# Side-chain swaps in a minibinder against a Hymenobacter immunity protein

A methionine set between prolines is the landmark of this site on the target, an Immunity protein 35 domain-containing protein from Hymenobacter. A 93-residue minibinder meets it and the neighbouring loops with several strands and their connecting turns. All structures and outcomes here are computed predictions, and none is a laboratory measurement.

Target sequence: MLTKQEARRVAQTALAVIQEMPGNADLGLVLIGPLATESDLAWVFPFNTSEYVQTGNVGAMAVGVGPILVNRATGVPFVAPPMPLEHLLAQYAASNGEPYNWF

Starting binder: MVLELDYEDYHFEFKAQKSTDFEGNEWLAIAVAVKRINGDPDDTLHLLLFINMDTGDLDEEEDGHLFPDSTIELTEEEYDFVVDKAYELYEQQ

The predicted pose of the binder on its target:
């Protein structure tokens, strides 16, 4: 089972990949560290732009992506769509933490 | 879609985007940033609301799970204002 610290390193690597995607070059994406959540199957790492987190400027907010989940057993990262967290965790659990084409 | 306006002592900014979950449910995700009009711009209350596009049911993320803490606490009237604006955005979809 991954520790929170191990899972955070995986999430930071996944975030760097997201940062390099087309259209994201000008974004300063950061994990929102104090808000990392443990669930039964995954660690949940919310993220957004540094500008939004620091300033609250909604225009800077990345709304089209949800948190990064890191499977506690496998370490496989997944970038969730924006959806209620309880629904996300229930659907993630229903797939037994093995969702199709998640990342 | 961005909506911004003042209400009472606060400036509100809303941003909405549609999303589809893994079961095919469509959600309107509504991010709200609340700041005091004449206060510390770094003290921002962040809210994230979801309206189910099919049922109109509202779901709100709990404080502190997805966003940094703030000293701002909305009254029931101010929160009702936020919900009313979220439904206006929902009706415009």

Each mutant carries one swap in the binder and is compared with the parent, the best design up to that point. A swap is carried forward only if it improves on the parent.

## Phe67Val

Phe67Val seems not to matter for predicted binding. The binder's loop phenylalanine rests against the target's Tyr52, whereas valine only grazes the target's Leu35. The ring contact appears dispensable in this parent, which stays unchanged.

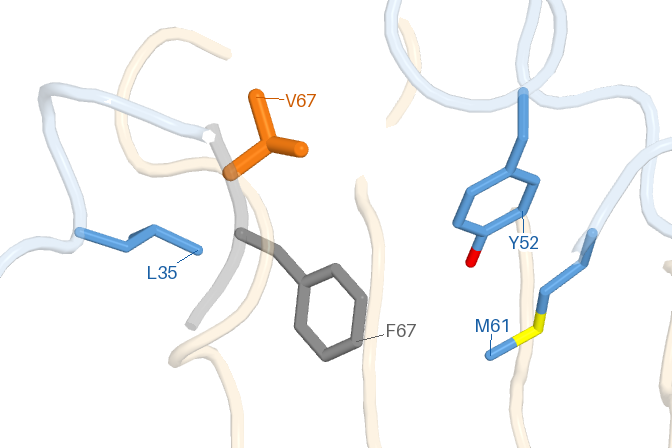
Phe67Val near the target's Leu35, Tyr52 and Met61, with the old side chain gray, the new one orange and target residues blue. Only one of the repeated predictions is pictured each time, with dashes for its possible hydrogen bonds; the text counts only contacts that most of the models share.

## Glu61Asp

Relative to the parent, Glu61Asp makes the modelled interaction neither stronger nor weaker. From a binder loop, glutamate touches the target's Pro84 and hydrogen-bonds to its Leu85 backbone. The shorter aspartate makes no lasting contact, so these interactions probably contribute little.

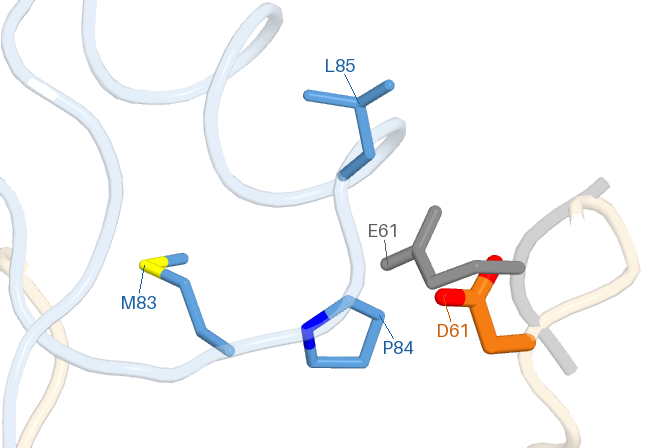
Glu61Asp beside the target's Met83, Pro84 and Leu85.

## Thr44Glu

The Thr44Glu mutant's predicted hold is neither firmer nor looser. The loop threonine skims the target's Thr55 and Gly56, and glutamate skims only Gly56. Elsewhere, binder Phe22 picks up target Tyr100 and binder Ala33 picks up target Val58, without net benefit.

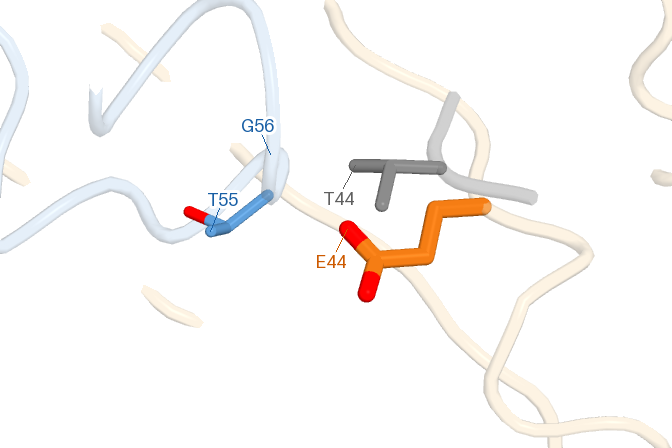
Thr44Glu beside the target's Thr55 and Gly56.

## Leu66Gly

The computed outcome of Leu66Gly is a large improvement, and this mutant becomes the parent. The loop leucine leans on the target's Pro46, while glycine just brushes Ile32, Gly33 and Pro46. Binder Phe67 now reaches target Ile32, and binder Lys15 moves its packing from target Val63 to Met61. Binder Phe22 stops packing against target Gln91, and binder His46 loses its hydrogen bond to target Tyr52.

Glycine adds little contact of its own. Its small size and backbone freedom may instead let the loop settle, with the neighbouring ring better placed.

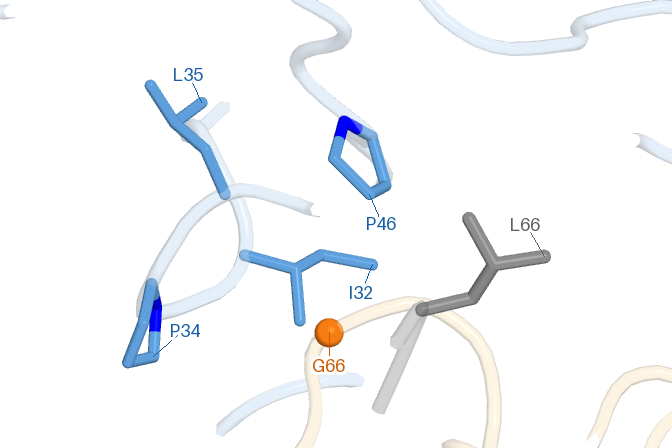
Leu66Gly near the target's Ile32, Pro34, Leu35 and Pro46.

## Asp21Tyr

Asp21Tyr is predicted to disfavor complex formation. On the binder's second strand, aspartate lies against the target's Met83 and Gln91 and hydrogen-bonds to the latter. With tyrosine the binder shifts, and the ring meets the target's Ile18, Met21 and Val65 and bonds to its Asn24. Binder Glu13 and Ser19 lose their bonds to the target backbone, suggesting that the ring finds partners at the expense of the strand's alignment.

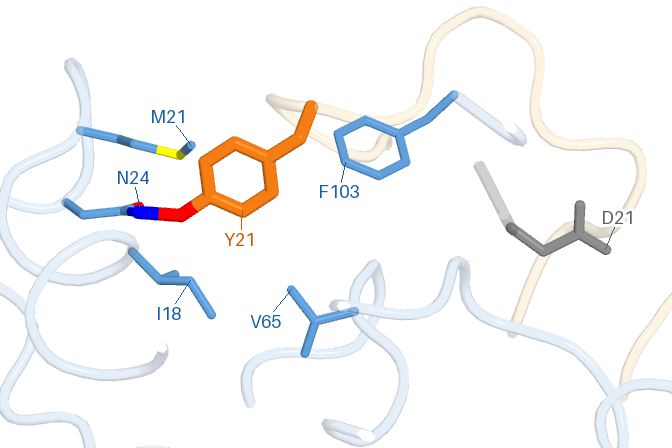
Asp21Tyr, with the old binder laid onto the new pose, near the target's Ile18, Met21, Asn24, Val65 and Phe103.

## Lys15Val

Lys15Val seems to hurt predicted binding. Both residues, on the second strand, touch the target's Val58 and Met61, but only lysine has an amine to donate a hydrogen bond to the Met61 backbone. Losing that bond is the likely cost, despite a new contact between binder Lys35 and target Gly56.

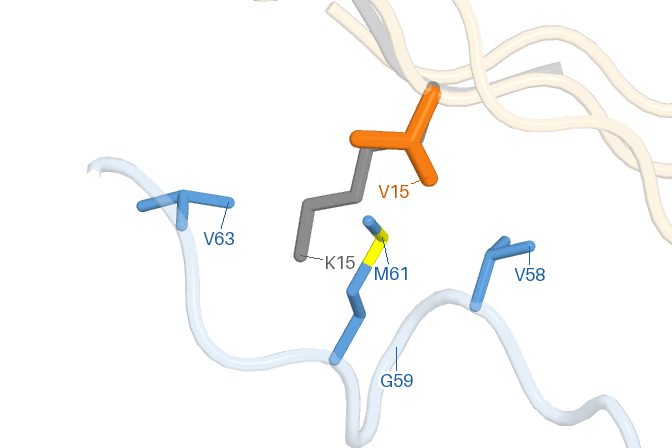
Lys15Val beside the target's Val58, Gly59, Met61 and Val63.

## Phe22Leu

Phe22Leu makes the modelled interaction stronger and is carried forward. The loop phenylalanine touches the target's Phe78, Pro81, Met83 and Tyr100. Leucine keeps Phe78 and Pro81 but trades the others for Leu88 and Gln91. Its backbone still bonds to target Gln91, and the backbone of binder Glu23 now does too. A branched aliphatic side chain seems to seat this loop better than a flat ring.

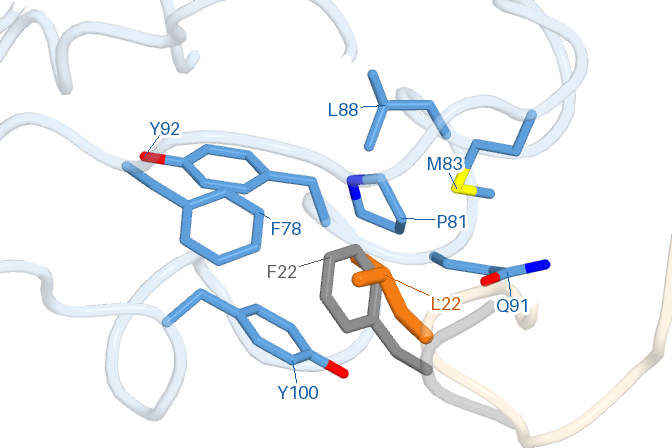
Phe22Leu among the target's Phe78, Pro81, Met83, Leu88, Gln91, Tyr92 and Tyr100.

## Ser19Trp

Judged against the parent, the Ser19Trp mutant's predicted hold is far looser. The second-strand serine sits against the target's Pro82 and hydrogen-bonds to its backbone. With tryptophan, no reliable bound arrangement emerges. An indole probably cannot fit where a small hydroxyl approaches the target so closely.

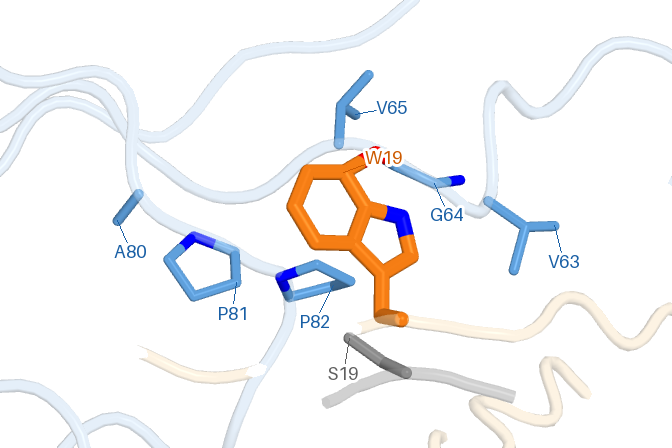
Ser19Trp near the target's Val63, Gly64, Val65 and Ala80 to Pro82.

## Leu22Gln

The computed outcome of Leu22Gln is a loss. Glutamine touches the target's Phe78 and Tyr100 but gives up leucine's contacts with Pro81, Leu88 and Gln91. The backbone bonds from binder positions 22 and 23 to target Gln91 also go, although binder Trp27 gains target Met83. A polar amide seems ill suited to this largely nonpolar hollow.

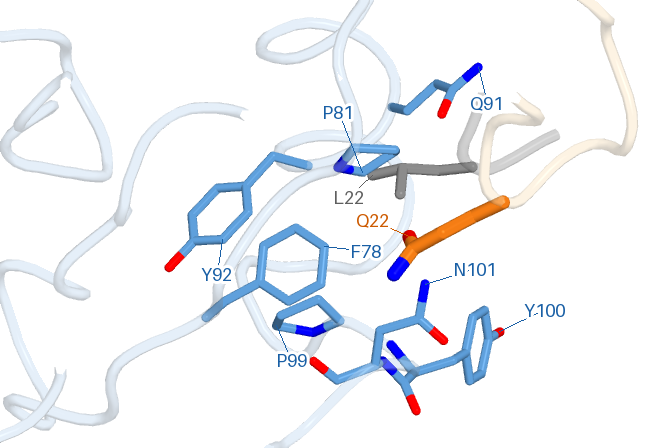
Leu22Gln near the target's Phe78, Pro81, Gln91, Tyr92 and Tyr100.

## Leu22Ala

Leu22Ala is expected to disfavor complex formation. Alanine reaches only the target's Tyr100, abandoning leucine's partners, and the loop's backbone bonds to target Gln91 again disappear. Being nonpolar is apparently not enough without the bulk to fill the hollow.

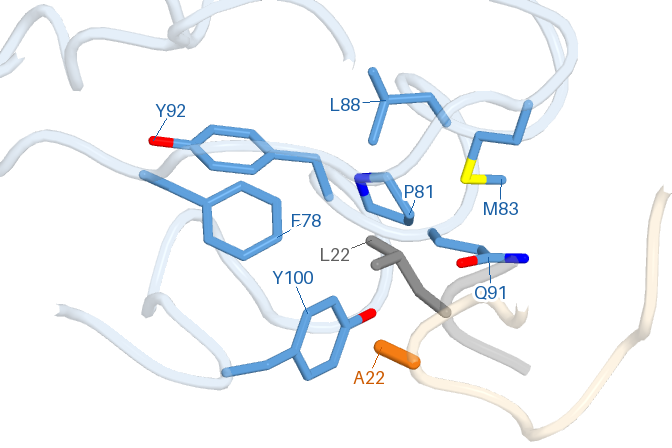
Leu22Ala among the target's Phe78, Pro81, Leu88, Gln91 and Tyr100.

## Ala29Lys

Ala29Lys seems to hurt predicted binding. On the third strand, alanine is only just in touch with the target's Pro82, and lysine grazes Met61, Val65 and Pro82. The contacts do not explain the loss, though placing a charge among nonpolar groups could be costly.

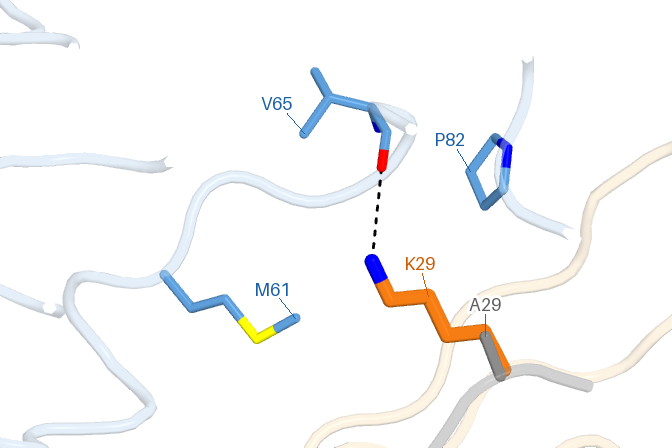
Ala29Lys near the target's Met61, Val65 and Pro82.

## Trp27Ile

Relative to the parent, Trp27Ile makes the modelled interaction much weaker. The third-strand tryptophan covers the target's Pro84 and His87, while isoleucine reaches only Met83. Farther off, binder Lys15 loses its packing on target Met61 and moves a backbone bond from Val58 to Gly59, and binder His46 gains contacts with target Tyr52 and Gly56. The broad indole, a good match for proline and histidine rings, may steady the whole interface.

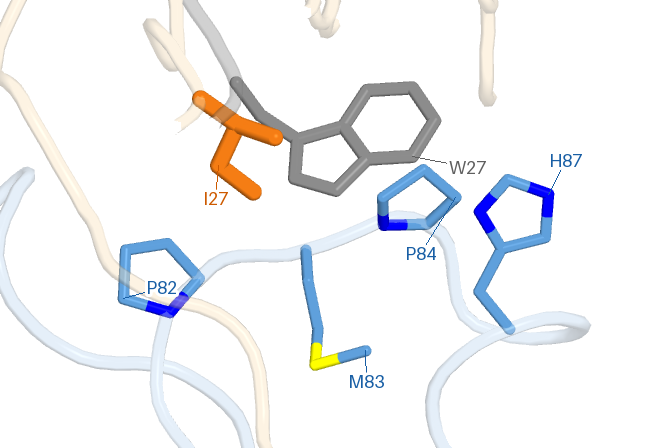
Trp27Ile beside the target's Pro82, Met83, Pro84 and His87.

## Asp59Phe

The Asp59Phe mutant's predicted hold is firmer, making it the new parent. On the fifth strand, aspartate lies against the target's Pro84, whereas phenylalanine lies against His87. An aromatic face next to histidine plausibly offers more than a carboxylate next to proline.

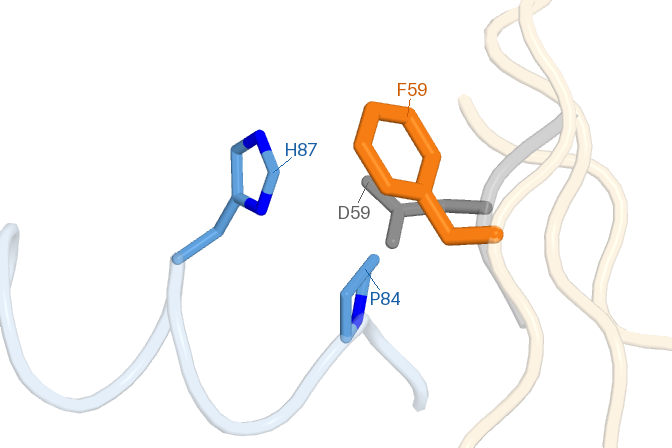
Asp59Phe beside the target's Pro84 and His87.

## Glu13Thr

The computed outcome of Glu13Thr is a loss. Threonine, on the second strand, still touches the target's Val58 but lacks glutamate's hydrogen bond to that residue's backbone, probably because it is too short. An added contact between binder Phe59 and target Pro84 does not compensate.

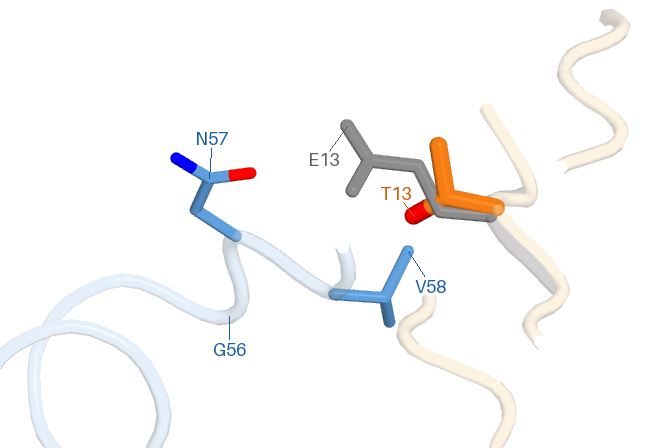
Glu13Thr beside the target's Gly56, Asn57 and Val58.

## His65Arg

His65Arg is predicted to strongly disfavor complex formation. The loop histidine lightly touches the target's Ile32 and Pro46, while arginine extends to Leu85. Binder Lys15 loses its bond to target Val58 and its packing on Met61, bonding to Gly59 instead, and binder Gln17 leaves target Pro82. Binder His46 and Phe59 gain contacts, but the long cation appears to unsettle the second strand from a distance.

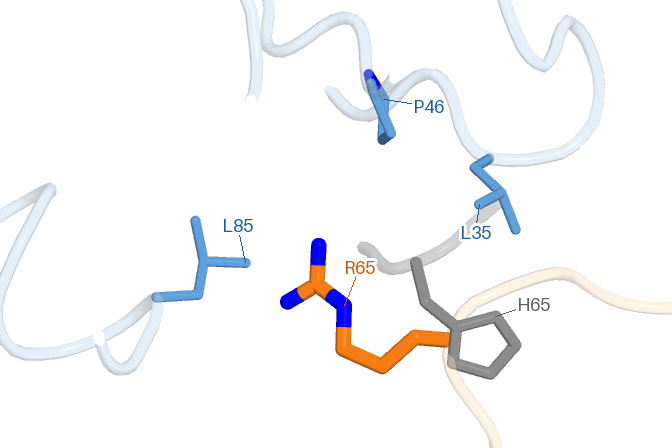
His65Arg near the target's Leu35, Pro46 and Leu85.

## Lys15Tyr

Lys15Tyr seems to hurt predicted binding. Tyrosine preserves lysine's packing against the target's Val58, Met61 and Val63, but not its hydrogen bonds to the Val58 and Met61 backbone. Binder Val2 gains target Val58, while binder Gln17 loses target Pro82. As with valine, packing apparently cannot replace the amine.

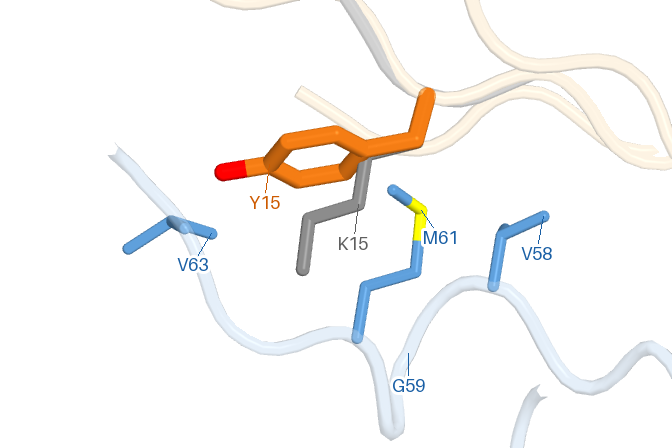
Lys15Tyr beside the target's Val58, Gly59, Met61 and Val63.

## Phe59Tyr

Phe59Tyr leaves the modelled interaction neither stronger nor weaker, so phenylalanine stays. Tyrosine keeps the contact with the target's His87 and adds Pro84. The ring seems to be what counts, with the hydroxyl merely tolerated.

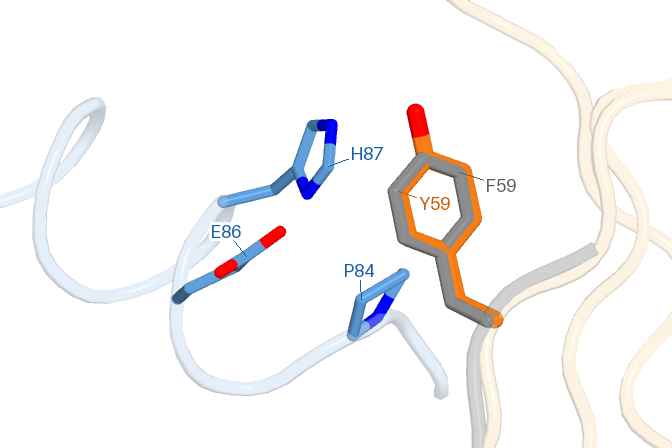
Phe59Tyr beside the target's Pro84, Glu86 and His87.

## Leu22Ile

Judged against the parent, the Leu22Ile mutant's predicted hold is looser. Leucine here touches the target's Phe78, Pro81, Leu88, Gln91 and Tyr100. Isoleucine keeps the backbone bond to Gln91 and all that packing except Leu88, while binder Phe59 gains target Pro84. Phenylalanine, glutamine and alanine also miss target Leu88, so reaching it may be what sets leucine apart.

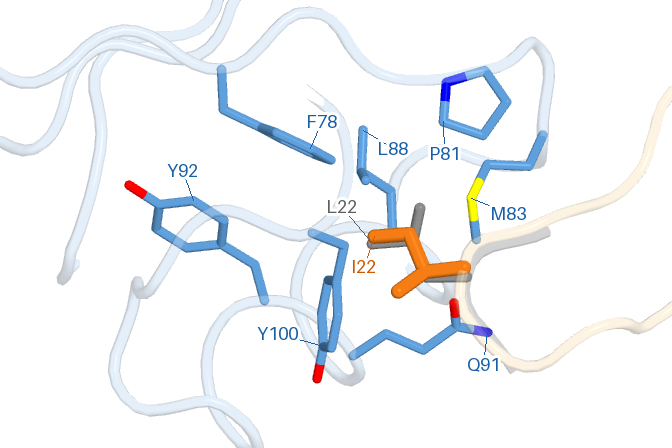
Leu22Ile among the target's Phe78, Pro81, Leu88, Gln91 and Tyr100.

## Phe67Asn

The computed outcome of Phe67Asn is a large loss. Phenylalanine now lies against the target's Ile32, Tyr52 and Val53, and asparagine finds no stable partner. Binder Lys15 and Gln17 lose their bonds to the target's Val58 and Gly64 backbone, and Gln17 also leaves Pro82. Binder His46 and Phe59 gain contacts without rescuing the mutant.

Valine's earlier neutrality comes from a parent that still has Leu66. The ring may matter more beside glycine, or any nonpolar residue may suffice, and these mutants cannot separate the two explanations.

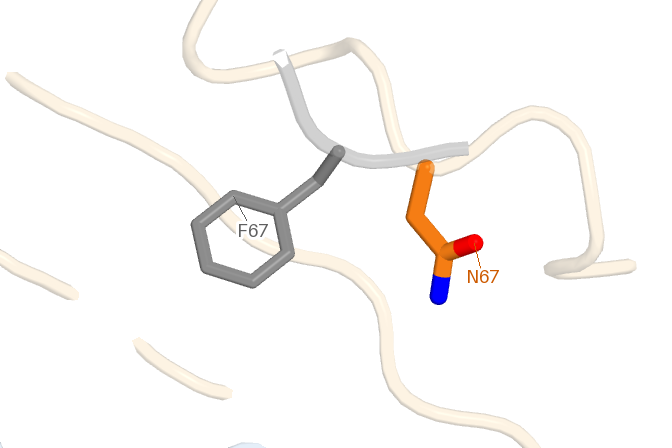
Phe67Asn, with the old binder laid onto the new pose and no target residue near enough to be drawn.

## What the target wants from a binder

The best design is Leu66Gly + Phe22Leu + Asp59Phe. It is predicted to bind far better than the start, with a confidently modelled interface.

Final binder: MVLELDYEDYHFEFKAQKSTDLEGNEWLAIAVAVKRINGDPDDTLHLLLFINMDTGDLFEEEDGHGFPDSTIELTEEEYDFVVDKAYELYEQQ

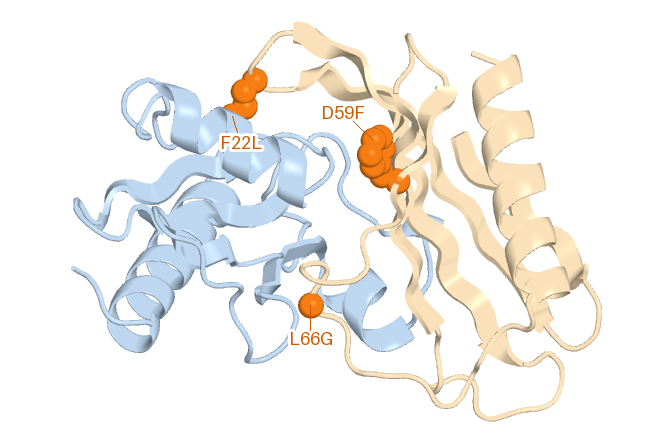
The final complex, with the target pale blue, the binder pale orange and the side chains that differ from the start as orange spheres.

The predictions favor a binder strand whose polar side chains meet the target's backbone: Glu13 to target Val58, Lys15 to Val58 and Met61, and a small Ser19 to Pro82. Binder Asp21 continues the row by bonding to target Gln91. Binder Gln17 bonds to the target's Gly64 backbone, though it is untested.

Around that strand, they favor well-fitted nonpolar groups. Binder position 22 prefers leucine, reaching target Leu88 in the hollow by Phe78 and Pro81. Tryptophan at binder position 27 and phenylalanine or tyrosine at 59 suit the target's Pro84 and His87. Binder Gly66 brings the largest predicted gain, beside a Phe67 that covers the target's Ile32, Tyr52 and Val53. Binder positions 44 and 61 tolerate the acidic swaps tried.

The predictions argue against bulky rings at binder positions 19 and 21, long cations at 29 and 65, polar amides at 22 and 67, a smaller side chain at 27, and swaps at 13 or 15 that keep the packing but give up the hydrogen bonds.